The binder covered an acidic surface near the C-terminus of an anti-sigma-B factor antagonist from Planctomycetota, where a strand runs into a helix and neighboring loops form the rim.

Target sequence: MLPSGMEIDINTGVATCKIDLPEVTHLEMQEMVDECMSLMRNDNIRNFVFDLEAVEFLASSCIGALVSFLQDIEHVKGKIAIANCKDNVSFLFKVTRLDSVFAIYDDVDDAIASF

Starting antibody Fv, numbered sequentially along each chain: VH: QVQLQESGAELVRPGASVKLSCKASGYSSTRVIMNWVKQRPGQGLEWIGNIELEEGKTNYNQKFKDKATLTVDKSSNTAYIQLSSPTSEDSAVYYCTRSKRRRTYWGQGTTLTVSA VL: DIQLTQSPALMSASPGEKVTMTCSASSSVKRFYWYQQKPRSSPKPWIYLASNLASGVPARFSGSGSGTSYSLTISSMEAEDAATYYCQQKSYRPQTFGGGTKLELK

Folding the sequences together gives this model.
């Protein structure tokens, strides 16, 4: 079973990870990252899209887990894209300067197309 | 909220290069991908390709690789499609499209007519 | 390339009739869309991700399907529903459209 609150769809080597939780904290983010790491290790998935359409609140404590995951994926020449952020989540990425670290798209279709 | 303004209708002679434009509304800090779609009169829709406005990375439908060139002017937030050596087969309406939060937005379309 | 085949190419319906049109994909797809187009107008987003109505689309419309078989249904035809409907897949490059179903008011 997938972790509660994340739906994963794999198509042509890209994992689209929809986070179906309105609030995401460190614990939820770490569980989701751990599942994505399993996909990378066991299924050789290198390209990930996080779809944040449902996320109303993303705790700043999640940032470390996301950055650590990005570093692990970059070591295997993979990429991470983020899509569908609501304004307050976009603001968090801006004030933490993660909008210069992650490729952030308005739509998940654009994020997928970037691979 | 999302608005795409395409250039006006064009009438060109065969072989005369033509460049159509699509200006996206507003300033955006996200990476925007602009698609181009062709519709010939009374016929269906064909995806030509796309371009990322920030870095200019392109993807082409192989059918159009030798016909269309996609470019961008980032300072004006404007995407372009240039058609080489147009023929009557290139007479069509050309749309630009952009997606946001699972909705696809379409420009008004630019009618290109290649005269005999 | 993924070929999308729409059926029928042309159909008529009287007000109040149920309308169903189909779109078949040559291989399984997931990112699937419908558009409505009236003469001299751009296509309008109608149904996204197979079954979700775009904003402003009347509730008499529905979409269903998965894999290689998709359909658009109008529960009760109205005059303003006369248009051409296109399906699109975005799962694989190149993105492709169906040939369209022209729906006429009878």
């Amino acid at each position: 079973m997938l972790p509660s609150g994340m739906e994963i769809d794999i198509n042509t080597g890209v994992a689209t990870c929809k986070i179906d939780l309105p609030e995401v904290t460190h614990l939820e983010m770490q569980e989701m990252v751990d599942e994505c790491m399993s996909l990378m290790r066991n299924d050789n998935i290198r390209n990930f899209v996080f779809d944040l359409e449902a996320v109303e609140f993303l705790a700043s404590s999640c940032i470390g887990a996301l950055v650590s995951f990005l570093q692990d994926i970059e070591h295997v020449k993979g990429k991470i894209a983020i899509a569908n952020c609501k304004d307050n989540v976009s603001f968090l990425f801006k004030v933490t300067r993660l909008d210069s670290v992650f490729a952030i798209y308005d739509d998940v279709d654009d994020a997928i197309a970037s691979f | 909220q999302v608005q795409l303004q395409e250039s006006g209708a064009e009438l060109v002679r065969p072989g005369a290069s033509v460049k159509l434009s699509c200006k996206a509304s507003g300033y955006s800090s996200t990476r925007v991908i602009m698609n181009w779609v062709k519709q010939r009169p009374g016929q269906g829709l064909e995806w030509i390709g796309n371009i990322e406005l920030e870095e200019g990375k392109t993807n082409y439908n192989q059918k159009f690789k030798d016909k269309a060139t996609l470019t961008v002017d980032k300072s004006s937030n404007t995407a372009y499609i240039q058609l080489s050596s147009p023929t009557s087969e290139d007479s069509a309406v050309y749309y630009c499209t952009r997606s946001k939060r699972r909705r696809t937005y379409w420009g008004q379309g630019t009618t290109l007519t290649v005269s005999a | 390339d993924i070929q999308l085949t729409q059926s029928p190419a042309l159909m008529s319906a009287s007000p109040g009739e149920k309308v169903t049109m189909t779109c078949s994909a040559s291989s399984s797809v997931k990112r699937f869309y419908w558009y409505q187009q009236k003469p001299r107008s751009s296509p309008k987003p109608w149904i996204y991700l197979a079954s979700n109505l775009a904003s402003g689309v009347p509730a008499r419309f529905s979409g269903s399907g998965s894999g290689t078989s998709y359909s658009l249904t109008i529960s009760s035809m109205e005059a303003e529903d006369a248009a051409t409907y296109y399906c699109q897949q975005k799962s694989y490059r190149p993105q492709t459209f169906g040939g369209g179903t022209k729906l006429e008011l009878k």

Every structure and outcome here reflects a computed view of the interface, with nothing measured at the bench.

In the starting design, CDR-H1 lay along target A103 to D106, CDR-H3 met target D106 and D107, and the light chain gathered around target D109. Each candidate was made from, and compared with, the best design so far, called the reference.

Candidate 1, heavy-chain S to T at position 99, came out level with the reference. Both side chains rested against target D107, so the added methyl group found no new partner. Heavy-chain R101 lost a backbone hydrogen bond to that aspartate, and the mutation was not kept.

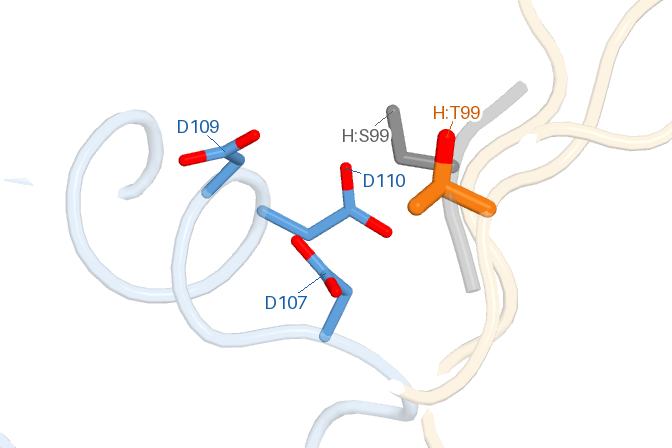
Heavy-chain S to T at position 99 near target D107, D109 and D110, with the old side chain gray, the new one orange and target residues blue. In every panel, a dashed line is a polar contact in that particular model; the text follows the consensus of the predictions, so the two can differ.

Candidate 2 combined heavy-chain T to W at position 30 and R to W at position 31, and was disfavored by the calculation. The original CDR-H1 pair had followed the target strand, hydrogen bonding to D106 and the backbone of I104. The mutant could not be placed reliably, so crowding by two large rings was only a possible explanation. The reference stood.

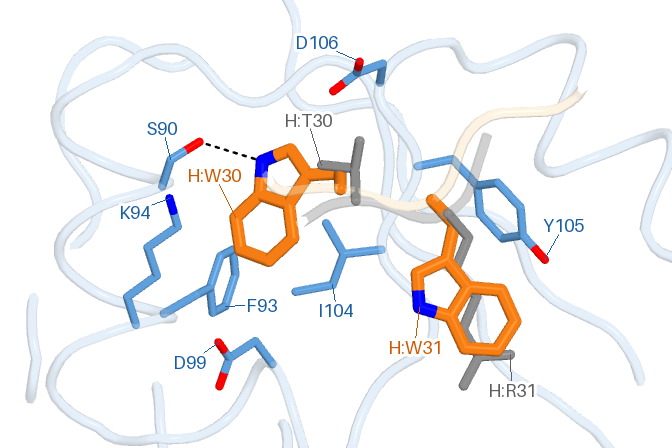
Heavy-chain T to W at position 30 and R to W at position 31, with target residues including K94, I104, Y105 and D106.

With heavy-chain R to K at position 102 and light-chain K to E at position 90, candidate 3 had lower predicted affinity. Heavy-chain K102 gave up the salt bridges to target D51 and E53 and only grazed target N84 and D107. Light-chain E90 lost the salt bridge to target D109, which would be expected to repel it. The binder shifted, gaining contacts through heavy-chain Y27 and E52 while losing several in CDR-H3. Neither mutation could be blamed alone, and both were dropped.

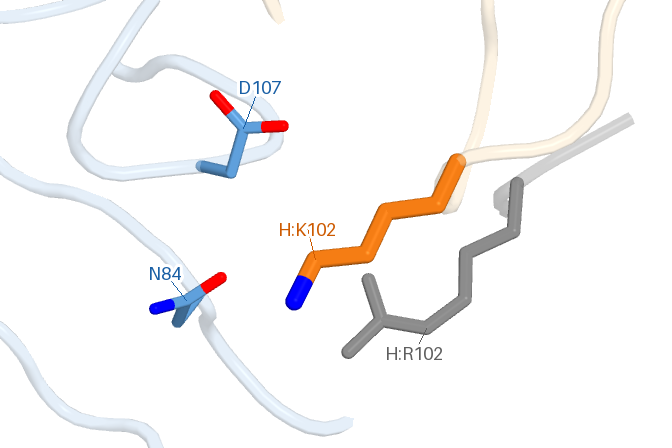
Heavy-chain R to K at position 102 near target N84 and D107, with the old binder overlaid on the new pose.

Candidate 4, heavy-chain R to Y at position 31 and S to K at position 99, came out far behind in the prediction and was discarded. The old residues had touched the target strand at A103 to Y105 and at D107, respectively. No dependable binding geometry emerged, so contacts could not explain the loss.

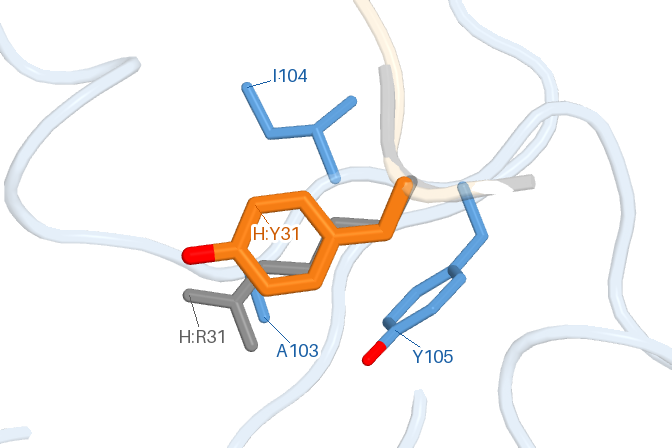
Heavy-chain R to Y at position 31 beside target A103, I104 and Y105.

Heavy-chain S to T at position 28, candidate 5, left predicted binding essentially unchanged. The serine had only brushed target D106 and the threonine held no lasting contact, suggesting a peripheral position. The starting design remained the reference.

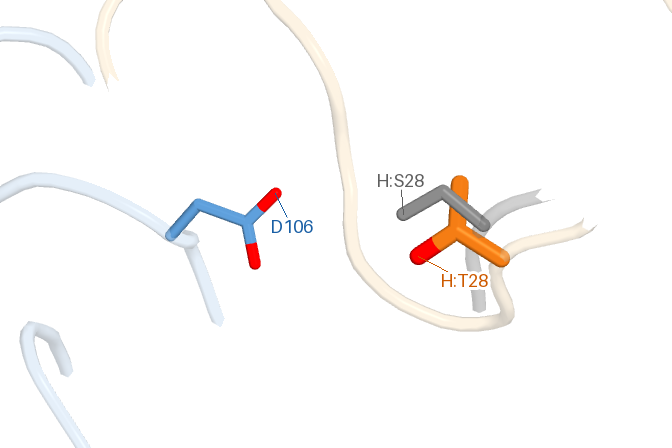
Heavy-chain S to T at position 28, shown with target D106.

Candidate 6 carried heavy-chain T to S at position 30 and R to F at position 31, and the calculation showed no clear preference. Serine preserved the hydrogen bond to target D106. Phenylalanine lay against target A103 and Y105, as arginine had, and extended the backbone pairing from target I104 to D106. Backbone bonds need no particular side-chain charge, which may explain the tolerance. The pair was not adopted.

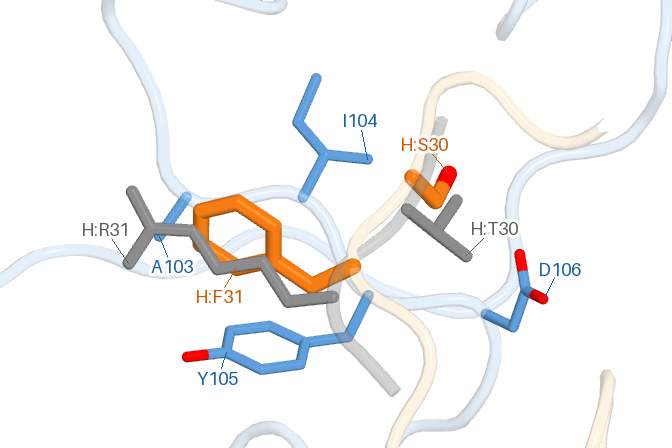
Heavy-chain T to S at position 30 and R to F at position 31 along target A103 to D106.

Candidate 7, heavy-chain S to F at position 29 and S to N at position 99, was predicted to boost binding. Where heavy-chain S29 had no stable partner, the phenyl ring settled against target S90, K94, D99 and I104. Heavy-chain N99 stayed against target D107 and added a hydrogen bond to target D110. Extra buried surface and the new polar bond could each have helped, but their effects were not separated. Both mutations entered the reference.

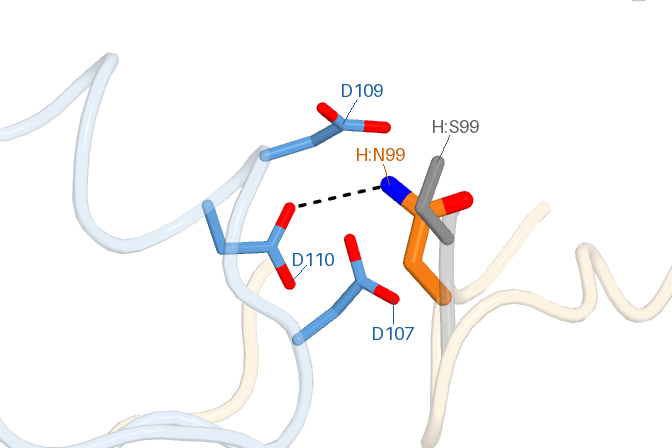
Heavy-chain S to N at position 99 near target D107, D109 and D110.

In candidate 8, light-chain Y to T at position 33 made little difference to predicted affinity. The shorter CDR-L1 side chain lost the tyrosine's hydrogen bond to target D109, suggesting that this bond was dispensable here. The reference kept its tyrosine.

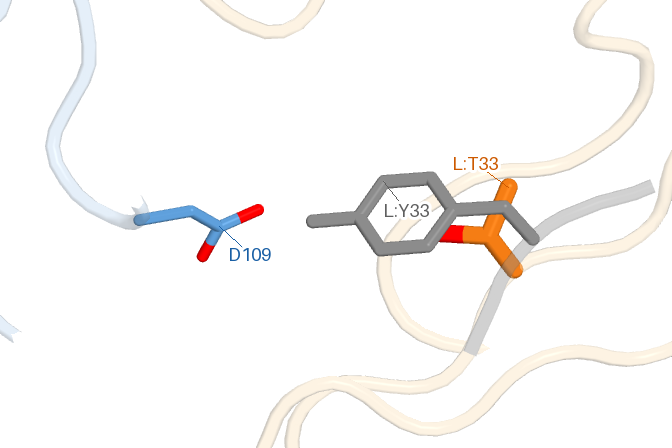
Light-chain Y to T at position 33, shown with target D109.

Candidate 9 paired heavy-chain R to T at position 31 with light-chain Y to W at position 33, and was predicted to diminish binding. The threonine retained backbone pairing with target I104 but no longer reached target A103. The tryptophan, lacking a hydroxyl, only skimmed target D109. Reduced strand coverage or an awkward indole might have been responsible, and neither mutation was retained.

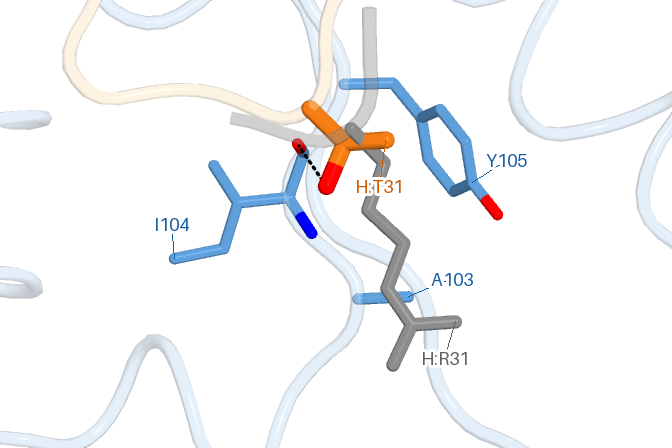
Heavy-chain R to T at position 31 beside target A103, I104 and Y105.

Heavy-chain R to G at position 102 put candidate 10 ahead in the prediction. The arginine had formed a salt bridge with target E53 but also sat near the positive target K18. Glycine kept only the backbone hydrogen bond to target D107, and heavy-chain R101 regained its own. Relief from repulsion or bulk may have outweighed the lost salt bridge. This became the reference.

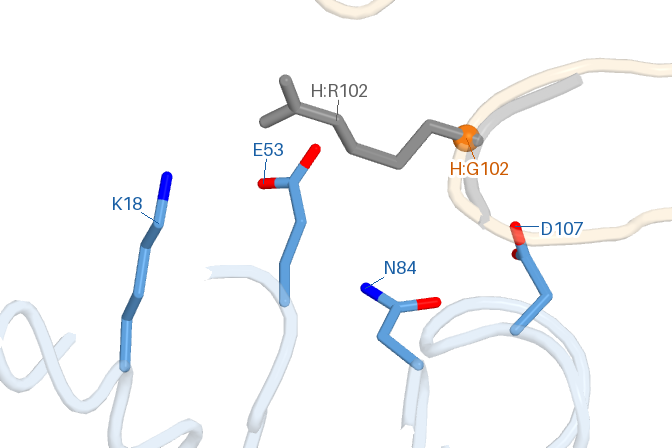
Heavy-chain R to G at position 102 among target K18, E53, N84 and D107.

Candidate 11, heavy-chain R to K at position 101, roughly tied with the reference and was set aside. Lysine still touched target N84, moved a hydrogen bond from that residue's backbone to that of target C85, and no longer sat against target K86. Its own backbone bonds to target D106 and D107 persisted, which probably made the exchange neutral.

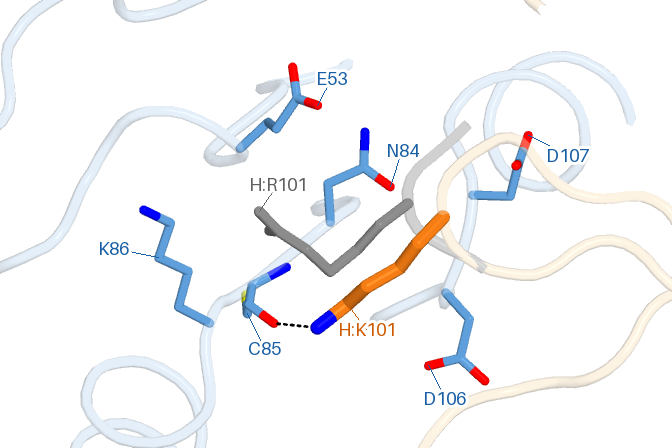
Heavy-chain R to K at position 101, with target residues including N84, C85, K86, D106 and D107.

Candidate 12, heavy-chain G to N at position 102, was favored by the calculation. Asparagine kept the backbone bond to target D107 and added a hydrogen bond to target E53, although heavy-chain R101 again lost its bond to target D107. A compact, neutral amide seemed to suit this patch of mixed charge, offering polar contact without repelling target K18. The mutation was carried forward.

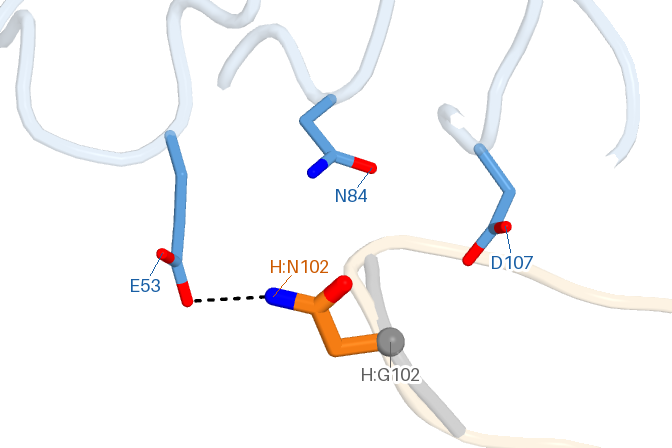
Heavy-chain G to N at position 102 near target E53, N84 and D107.

For candidate 13, light-chain Y to N at position 33, predicted affinity was lower. The hydrogen bond to target D109 disappeared with nothing in its place. Threonine had lost the same bond without penalty in an earlier reference, so that contact alone did not account for the result. Tyrosine stayed.

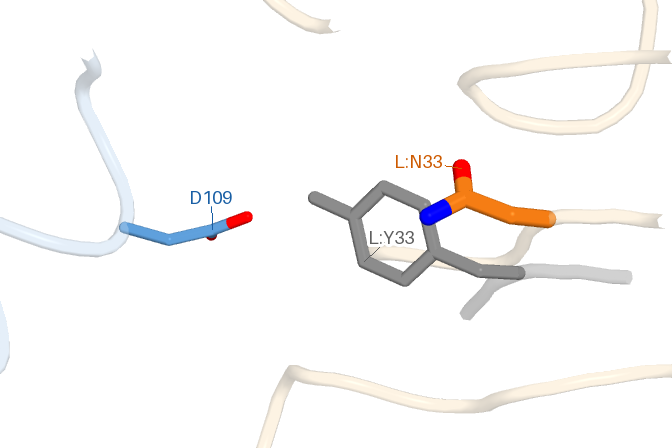
Light-chain Y to N at position 33, shown with target D109.

Candidate 14 joined heavy-chain I to R at position 33 with light-chain K to Y at position 30, and predicted affinity was higher. The isoleucine had rested on target Y105 and D110. Arginine instead ran along the target helix, touching D110 and A113, with a backbone hydrogen bond to D110 and a further hydrogen bond to S114. The light-chain mutation exchanged a salt bridge with target D9 for packing against target N11. A long, positive side chain plausibly suited the acidic helix, though the gain belonged to the pair, and both were kept.

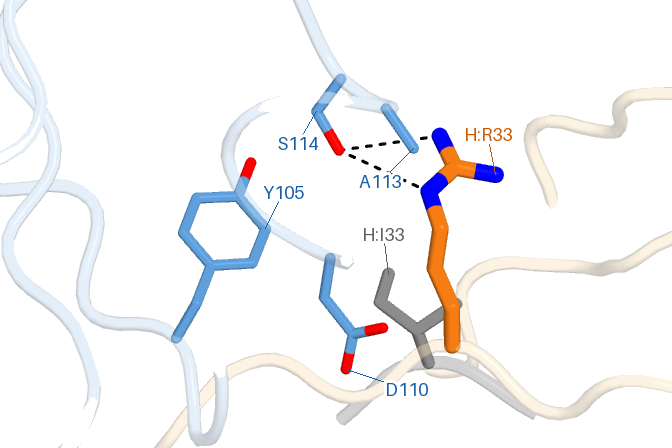
Heavy-chain I to R at position 33 near target Y105, D110, A113 and S114.

Candidate 15, heavy-chain R to D at position 33, came out behind in the prediction. Aspartate preserved the backbone bond to target D110 but placed a negative charge beside it and fell short of target A113 and S114. Repulsion and lost reach both probably contributed, and the arginine remained.

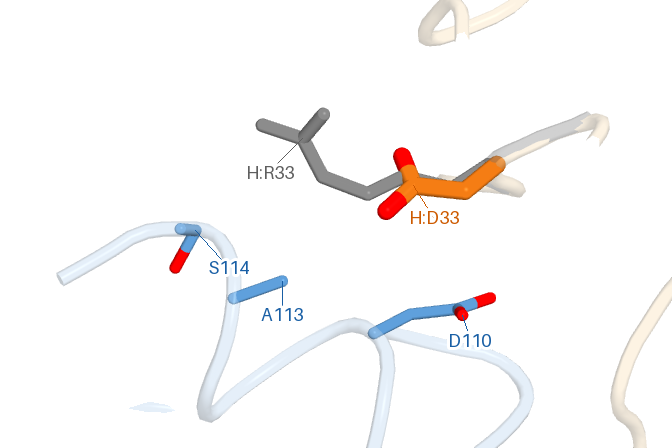
Heavy-chain R to D at position 33 near target D110, A113 and S114.

The best design overall was candidate 14, which came out far ahead of the starting design in the prediction. It carried heavy-chain S to F at position 29, I to R at position 33, S to N at position 99 and R to N at position 102, plus light-chain K to Y at position 30. In its confidently modelled interface, heavy-chain N102 hydrogen bonded to target N84 in place of E53, and heavy-chain K100 formed a salt bridge with target D87.

Final sequence: VH: QVQLQESGAELVRPGASVKLSCKASGYSFTRVRMNWVKQRPGQGLEWIGNIELEEGKTNYNQKFKDKATLTVDKSSNTAYIQLSSPTSEDSAVYYCTRNKRNRTYWGQGTTLTVSA VL: DIQLTQSPALMSASPGEKVTMTCSASSSVYRFYWYQQKPRSSPKPWIYLASNLASGVPARFSGSGSGTSYSLTISSMEAEDAATYYCQQKSYRPQTFGGGTKLELK

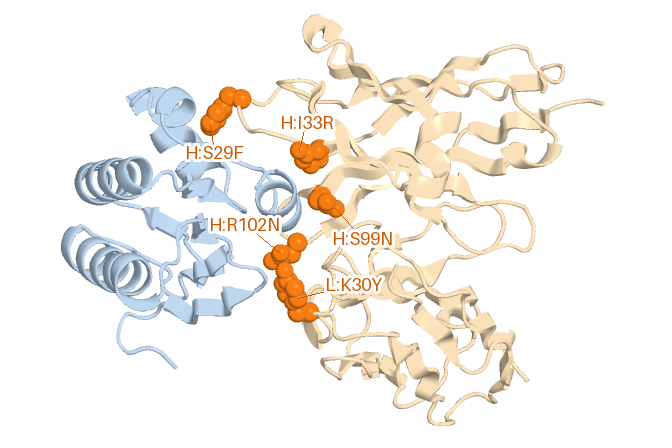
The final complex, with the target pale blue, the binder pale orange and side chains that differ from the start as orange spheres.

Against this target, the predictions favored a binder that paired its backbone with the exposed strand and met the aspartates with positive or hydrogen-bonding side chains. Heavy-chain positions 31 and 101 supplied the backbone pairing with target I104 and D106, and tolerated some side-chain variation. Heavy-chain R98 and a small hydroxyl residue at heavy-chain position 30 held target D106, while light-chain R31, Y33 and K90 surrounded target D109.

Around that core, the favored heavy chain had an aromatic ring at position 29, a long basic residue at 33, and neutral amides at 99 and 102, alongside tyrosine at light-chain position 30. Of these gains, only those at heavy-chain position 102 were isolated by single mutations. The calculations argued against an acid at heavy-chain position 33 and asparagine at light-chain position 33. On the weaker evidence of paired mutations, they also disfavored an acid at light-chain position 90, tryptophans at both heavy-chain positions 30 and 31, heavy-chain T31 with light-chain W33, and especially heavy-chain Y31 together with K99.